Scientist: The target is a pentapeptide repeat-containing protein from an unclassified Halodesulfovibrio.

Target sequence: MRQSHFELLSNGSRAWNNWRNEYPEVEPDLSSADLSEKNLSGYNLHSCNLQHATLANCDLQDVNLTNANLEGANLAGSYVYWTTLSNAKICMLQLAKANVWKPIM

Starting antibody Fv: VH: EVQLQESGPGLVKPGGSLSLSCAASGFTFSNYYFSWVRQTPERGLEWVAYINTSDTTYYAPSTVKGRFTVSRDNAKNTLYLQMNSLTSEDTAVYYCAATGAPYVKAYLYWGQGTLVTVSS VL: DIQMTQSPASLSASVGDRVTITCRASENIKKFLAWYQQKPGKSPKLLVYNANNLAEGVPSRFSGSGSGTDFSLTISSLQPEDFATYYCQHGDPRSTTFGSGTKLEIK

Folding the sequences together gives this model.
């Protein structure tokens, strides 16, 4: 993971999403990040590298994960509610461990 | 000592407008998402509007039909509801309500409610 | 839209009674149902989330059960302070719906 990208998450979703809109060419590197129990609702995580990240018990409601790489990520107990997963690299076994409601595939 | 406090009661004529505010304290406001919920004796609790931490909004279709706008100001820890083209059917007690993990789909914190009266 | 059918509309019971209130969803909502208590002149208070999880500070005499379409709230030994109206709620912000309420009157 890139530490500066990880630290930007702590500024809240509005700041993160403004940064994403300002620098749309950047693909954030959050690989192997410990994001467990965070409220990430409404974050724009499109095209993020989340390989081997832990998202256990995260609130992922309304999160945009379009084209995100979630290979090896831990989603156990997370809230995948209205989460956009279009073209994300994720398998059904990972989702089976989450609380899933109406994801956008 | 979490507190949500709606703005004081409002009286408005049909066709008029009113803006409600909800001041919050005792938690990290930017980490929560909010709804407005209204209540009358005949209709009970009725969800009105929702806003998440990234300003994504959803509205109850039968309630708002383009008349209501929810917004938030994270610097002021305040939630807003702008209501336009009001009718007598909009008369209710309006609550602001907050939620986040682990309660994601349930509202843990509620304001005390504020009465909005739409009457000639 | 999802409809929440709550029953009974009202109930009278004595202190110490076991009381059960039911809620039926018009479609499968898994476990995504909450219960609220509302006393006269007060705002709703969360009792149960995700069908069977007690909210912080809620007395253990309250319990929720069910999944899919059929849910219940049980008070195992009714206390005088339990006089209130109880609401179920499906917790989807894009289609959030409350039940019509059950008024519990203590004799």
């Amino acid at each position: 993971m890139r530490q500066s990208h990880f630290e930007l998450l702590s500024n809240g979703s509005r700041a993160w999403n403004n940064w994403r809109n300002e620098y749309p060419e950047v693909e954030p590197d959050l690989s192997s990040a410990d994001l467990s129990e965070k409220n990430l609702s409404g974050y724009n995580l499109h095209s993020c590298n989340l390989q081997h990240a832990t998202l256990a018990n995260c609130d992922l409601q309304d999160v945009n994960l379009t084209n995100a790489n979630l290979e090896g990520a831990n989603l156990a107990g997370s809230y995948v509610y209205w989460t956009t997963l279009s073209n994300a690299k994720i398998c059904m076994l990972q989702l089976a461990k989450a609380n899933v409601w109406k994801p956008i595939m | 000592e979490v507190q949500l406090q709606e703005s004081g009661p409002g009286l408005v004529k049909p066709g008029g407008s009113l803006s409600l505010s909800c001041a919050a304290s005792g938690f990290t406001f930017s980490n929560y998402y909010f709804s407005w919920v209204r209540q009358t004796p005949e209709r009970g609790l009725e969800w009105v509007a929702y806003i998440n931490t990234s300003d994504t909004t959803y509205y109850a279709p039968s309630t708002v039909k383009g008349r209501f706008t929810v917004s938030r100001d994270n610097a002021k820890n305040t939630l807003y509801l702008q209501m336009n083209s009001l009718t007598s059917e909009d008369t209710a007690v309006y609550y602001c309500a907050a939620t986040g993990a682990p309660y994601v789909k349930a509202y843990l914190y509620w304001g005390q409610g504020t009465l909005v009266t739409v009457s000639s | 839209d999802i409809q929440m059918t709550q029953s009974p509309a009202s109930l009278s019971a004595s202190v110490g009674d076991r009381v059960t209130i039911t809620c039926r969803a018009s479609e499968n909502i898994k476990k995504f149902l909450a219960w609220y208590q509302q006393k006269p002149g007060k705002s709703p208070k969360l009792l149960v989330y995700n069908a069977n999880n007690l909210a912080e500070g809620v007395p253990s005499r309250f319990s929720g059960s069910g999944s899919g379409t059929d849910f219940s709230l049980t008070i195992s030994s009714l206390q005088p302070e339990d006089f209130a109206t109880y609401y179920c709620q499906h917790g989807d912000p894009r289609s959030t719906t409350f039940g019509s309420g059950t008024k519990l009157e203590i004799k």

Colleague: The structures and binding effects here are all computational predictions, with no experimental measurements behind them.

Scientist: Numbering each chain sequentially, with HC and LC for the antibody's heavy and light chains, what do HC P102K and HC K105T do?

Colleague: That design ranks higher than the start, so both CDR-H3 edits carry forward. HC Lys102 only grazes the target's Tyr79, as the proline does, and HC Thr105 rests on the target's Tyr81, as the lysine does. Elsewhere, LC Asp92 gains packing against the target's Trp101. Neither edit can be credited alone.

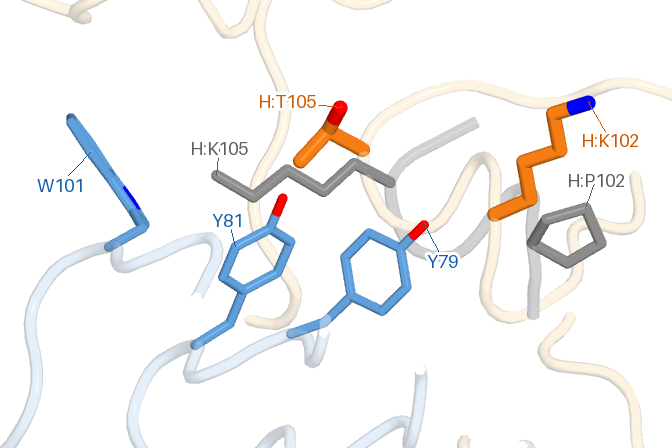
HC P102K and HC K105T with target Tyr79, Tyr81 and Trp101, showing old side chains in gray, new ones in orange and target residues in blue. Only one of the repeated predictions is pictured each time, with dashes for its possible hydrogen bonds; the text follows the consensus of the predictions, so the two can differ.

Scientist: What about LC D92A, in CDR-L3?

Colleague: It is predicted to impair binding, and the aspartate stays. LC Asp92 packs against the target's Trp82 and Trp101 and hydrogen-bonds to both, whereas alanine keeps only the packing on Trp82. A carboxylate can accept hydrogen bonds from tryptophan rings and a methyl group cannot, which probably explains the loss.

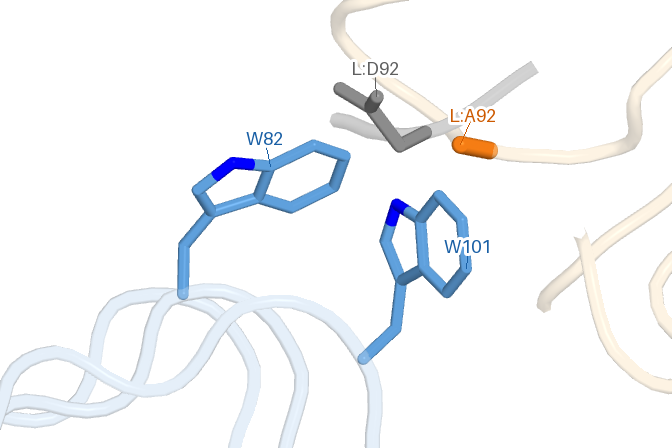
LC D92A with target Trp82 and Trp101.

Scientist: How does HC T105F fare?

Colleague: It ranks about level with the best design so far, so threonine remains. The larger ring keeps the contact with the target's Tyr81 and also reaches its Gln61, but the added surface brings no clear gain in this design.

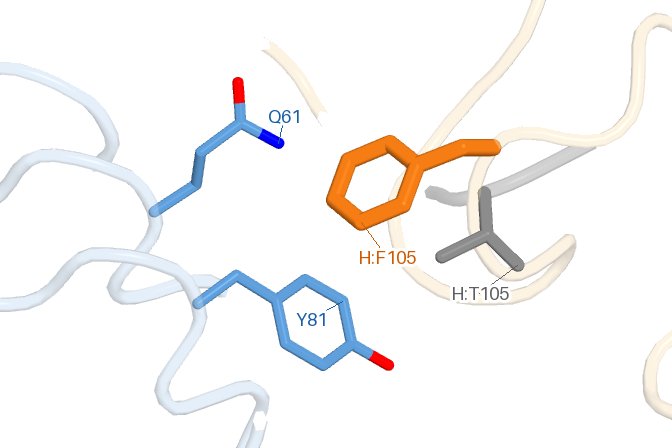
HC T105F with target Gln61 and Tyr81.

Scientist: And HC N52L together with HC T53I, in CDR-H2?

Colleague: Predicted binding hardly changes, and the pair is left out. HC Leu52 packs against the target's Asp62, which the asparagine only brushes. HC Ile53 keeps a backbone hydrogen bond to the target's Ser13, but trades threonine's hydrogen bonds with target Ser41 for packing on Ser13 and Asn39. The new packing may offset the lost polar contacts.

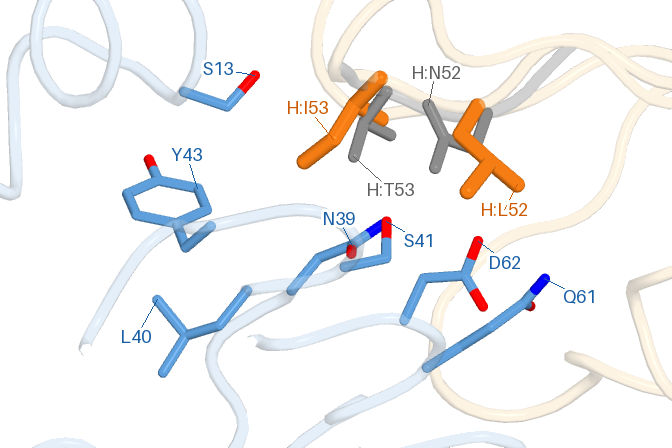
HC N52L and HC T53I with target Ser13, Asn39, Ser41 and Asp62.

Scientist: What happens with HC D55E in the same loop?

Colleague: It scores about the same, and the aspartate is retained. HC Asp55 forms a salt bridge with the target's Arg14, while the longer glutamate finds no stable partner despite having the same charge. That bridge seems to contribute little.

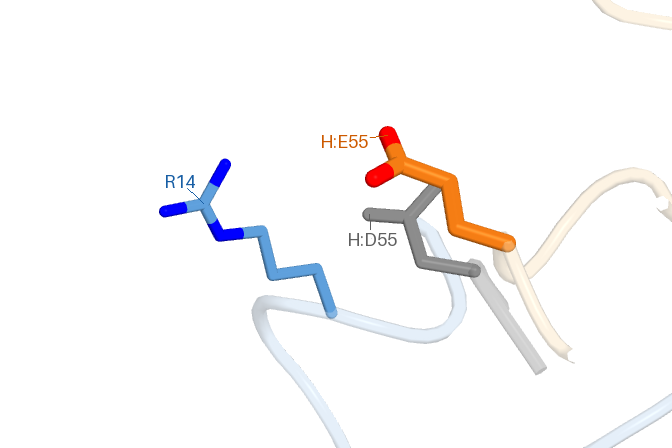
HC D55E with target Arg14.

Scientist: Does LC N28E, in CDR-L1, change anything?

Colleague: The design is about as likely to bind, by the model, so the edit is not taken up. Both side chains merely skim the target's Trp101, and the added charge has no evident partner.

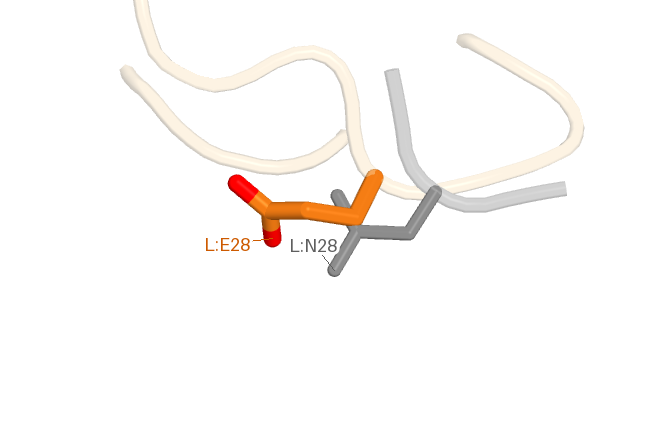
LC N28E, with no target residue close enough to be drawn.

Scientist: What does HC V104L do in CDR-H3?

Colleague: The ranking is essentially unchanged, and valine stays. HC Val104 lies against the target's Gln61, Tyr79 and Tyr81. Leucine loses Gln61 but still covers both tyrosines, which suggests that either aliphatic side chain suits these rings.

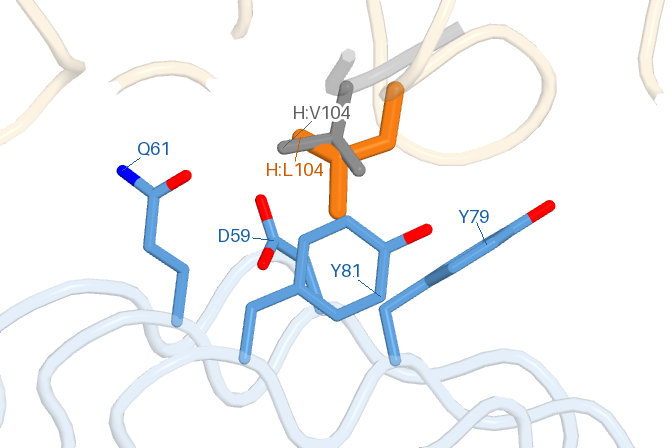
HC V104L with target Gln61, Tyr79 and Tyr81.

Scientist: Suppose HC K102R comes with LC F32R.

Colleague: That design scores below the best design so far, and both edits are dropped. HC Arg102 gains a salt bridge to the target's Glu37 and a backbone hydrogen bond to its Tyr79. In CDR-L1, LC Arg32 still meets the target's Tyr81 and Trp101 but loses phenylalanine's contact with Val100, and LC His90 comes away from Trp101. A charge may sit poorly on this largely nonpolar patch, though either edit could be responsible.

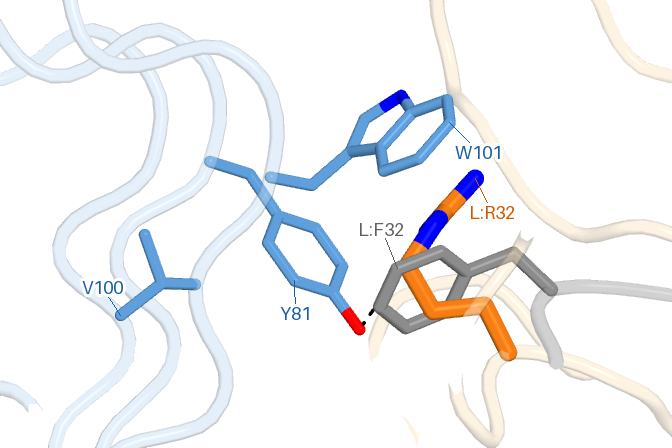
LC F32R with target Tyr81, Val100 and Trp101.

Scientist: How about HC Y33H, in CDR-H1?

Colleague: It is predicted to improve binding, and it joins the best design so far. Histidine keeps tyrosine's hydrogen bonds to the target's Asp59 and Gln61 while giving up packing on Asn39, Ser41 and Asp59. HC Thr53 now packs against Asn39 and hydrogen-bonds to it. The smaller ring may fit this polar surface better and leave room for the neighboring loop.

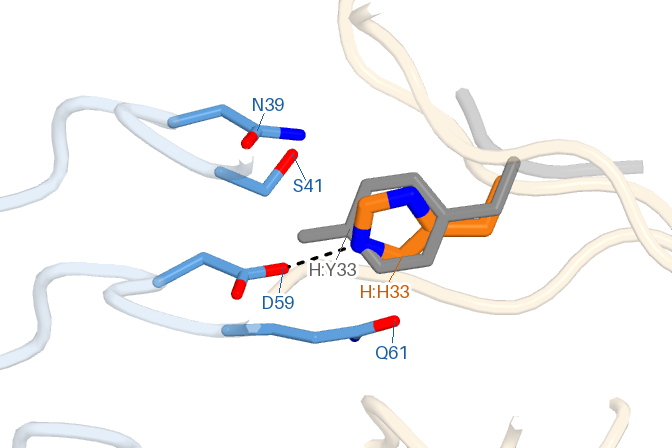
HC Y33H with target Asn39, Ser41, Asp59 and Gln61.

Scientist: What is the result of LC P93F, in CDR-L3?

Colleague: It ranks lower, so proline stays. Phenylalanine keeps the contact with the target's Gln61 and adds Tyr81, and some other light-chain contacts appear. However, LC Asp92 loses its hydrogen bond to the target's Trp82, and HC Val104 loses Tyr81. Proline's rigid backbone may help hold the adjacent aspartate in place.

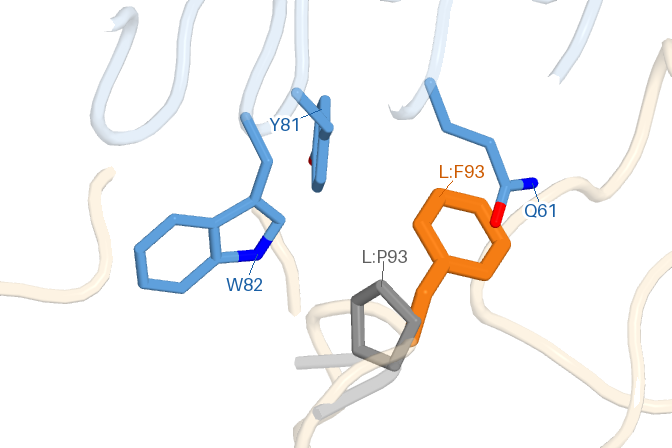
LC P93F with target Gln61, Tyr81 and Trp82.

Scientist: And HC T56Q combined with LC F32L?

Colleague: This design is more likely to bind, by the model, and both edits are kept. HC Gln56, in CDR-H2, brushes the target's Asp62, as threonine does, and also Gly42. LC Leu32 stays on the target's Tyr81 and Trp101 but lets go of Val100. Elsewhere, HC Ala101 gains the target's Tyr79 and LC Pro93 its Trp82, while HC Thr105 leaves Tyr81. These shifts don't identify which edit helps, but the Val100 contact appears dispensable.

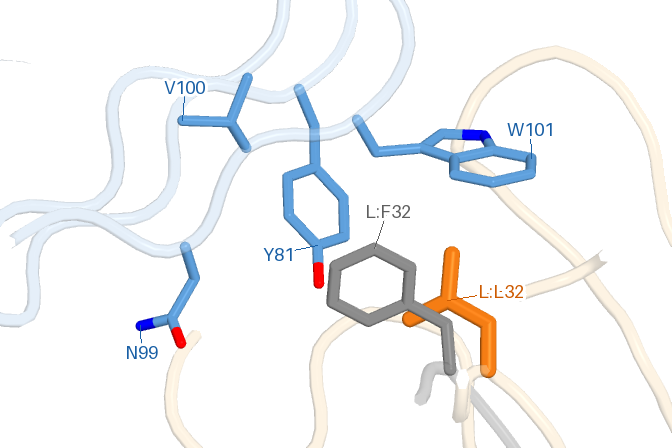
LC F32L with target Tyr81, Val100 and Trp101.

Scientist: What does HC N52I do on its own?

Colleague: It scores below the best design so far, and asparagine remains. Isoleucine packs against the target's Asp62, where asparagine has only a light touch. But HC Ser54 loses hydrogen bonds to the target's Ser13 and Ser41 backbone, and HC His33 loses its bond to Gln61. Since leucine is tolerated here in the earlier pair, branching close to the backbone may be the trouble, although the surrounding sequence differs too.

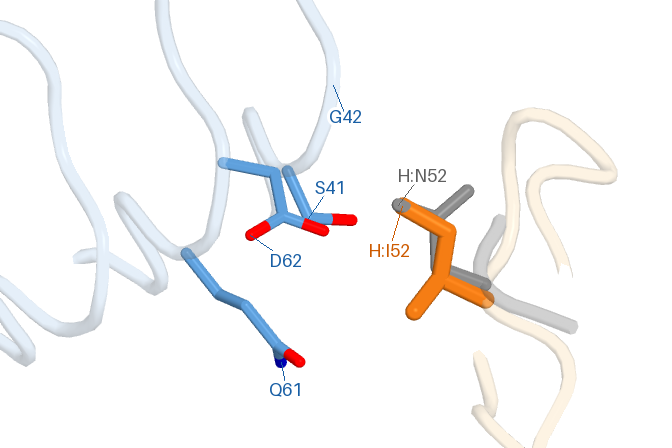
HC N52I with target Ser41, Gly42, Gln61 and Asp62.

Scientist: What about LC R94W, in CDR-L3?

Colleague: The design is far less likely to bind, by the model, so arginine is kept. LC Arg94 forms a salt bridge with the target's Asp62 while lying against its Trp82. Tryptophan preserves the packing but cannot supply the charge, and LC Asp92 also loses packing on the target's Trp101. The salt bridge is probably an important anchor.

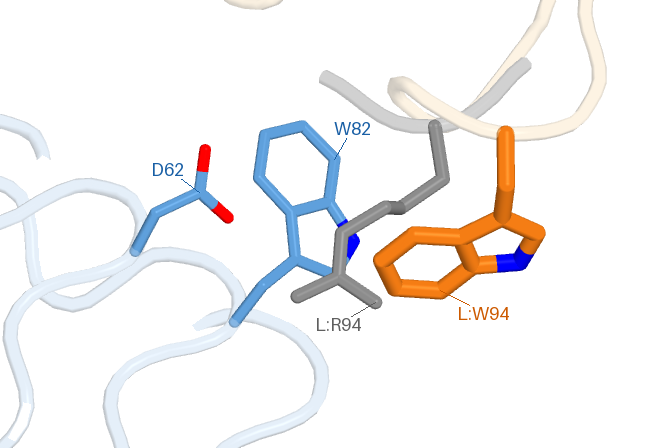
LC R94W with target Asp62 and Trp82.

Scientist: What if tyrosine returns, with HC H33Y?

Colleague: That ranks lower, and histidine holds its place. Tyrosine hydrogen-bonds to the target's Asn39 and Asp59 and packs more widely, including on Ser41, but it lacks histidine's bond and packing with Gln61. HC Ala101 also loses the target's Tyr79. Broader contact again fails to help, consistent with a site that prefers the smaller ring.

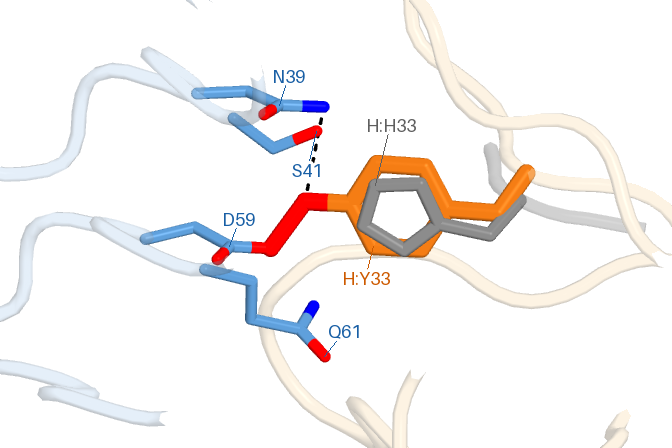
HC H33Y with target Asn39, Ser41, Asp59 and Gln61.

Scientist: How does HC T105F fare in the present design?

Colleague: It scores above the best design so far and is adopted. HC Thr105 has no lasting target contact at this point, whereas phenylalanine packs against the target's Asp59, Gln61, Tyr79 and Tyr81. HC Tyr50 also gains packing on Gln61, though HC His33 loses its hydrogen bond there. The same edit is neutral in the earlier design, so the changes at HC 33, HC 56 or LC 32 may have opened space for the ring.

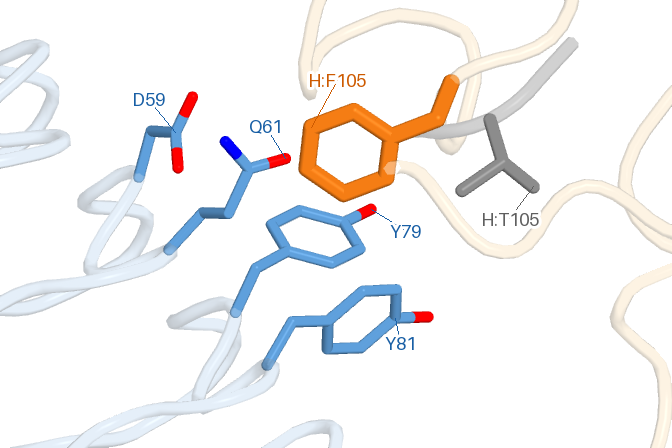
HC T105F with target Asp59, Gln61, Tyr79 and Tyr81.

Scientist: And HC H33Y together with HC Q56T?

Colleague: They are predicted to impair binding greatly, and neither is kept. HC Tyr33 packs against and hydrogen-bonds to the target's Asp59 and Gln61, while HC Thr56, like glutamine, has only glancing contact. HC Phe105 loses Asp59, HC Tyr50 loses packing on Gln61, and HC Tyr58 loses the target's Asp62. Tyrosine may compete with the phenylalanine for space, but the edit at HC 56 could also contribute.

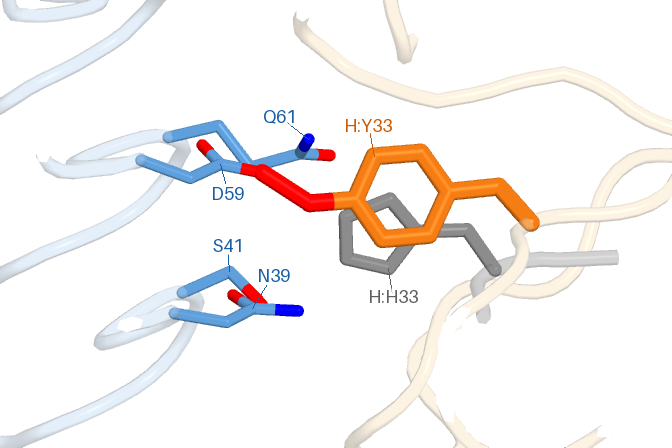
HC H33Y with target Asn39, Ser41, Asp59 and Gln61.

Scientist: Which design is best overall?

Colleague: The one carrying HC Y33H, HC T56Q, HC P102K, HC K105F and LC F32L. It ranks far higher than the start, and its interface is predicted with confidence.

Final sequence: VH: EVQLQESGPGLVKPGGSLSLSCAASGFTFSNYHFSWVRQTPERGLEWVAYINTSDQTYYAPSTVKGRFTVSRDNAKNTLYLQMNSLTSEDTAVYYCAATGAKYVFAYLYWGQGTLVTVSS VL: DIQMTQSPASLSASVGDRVTITCRASENIKKLLAWYQQKPGKSPKLLVYNANNLAEGVPSRFSGSGSGTDFSLTISSLQPEDFATYYCQHGDPRSTTFGSGTKLEIK

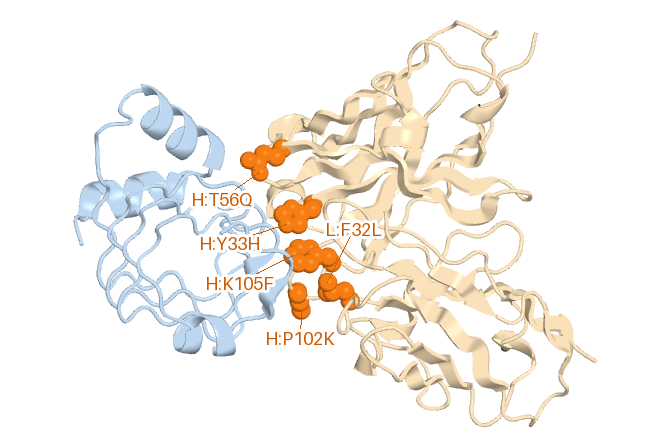
The whole final complex, with the target in pale blue, the binder in pale orange and side chains that differ from the start as orange spheres.

Scientist: So what does this target want from a binder?

Colleague: The predictions favor a positive charge at LC 94, where arginine pairs with the target's Asp62, and a hydrogen-bond acceptor at LC 92, where aspartate engages the target's Trp82 and Trp101. Proline suits the position between them. LC Ile29, Lys30, Leu32 and His90 also cover Trp101, with a nonpolar side chain apparently suiting LC 32.

On the heavy chain, they favor a compact polar ring at HC 33, bonding to the target's Asp59, and an aliphatic side chain at HC 104 against its Tyr79. In that setting, phenylalanine at HC 105 spans the target's Asp59, Gln61, Tyr79 and Tyr81. HC Asn52, Thr53 and Ser54 supply hydrogen bonds along the target's polar surface, while HC 55 and LC 28 look more forgiving.

They argue against removing the charged groups at LC 92 and LC 94, and against tyrosine at HC 33, isoleucine at HC 52 or phenylalanine at LC 93. Added bulk seems to pay only where it fills free space without displacing useful contacts nearby.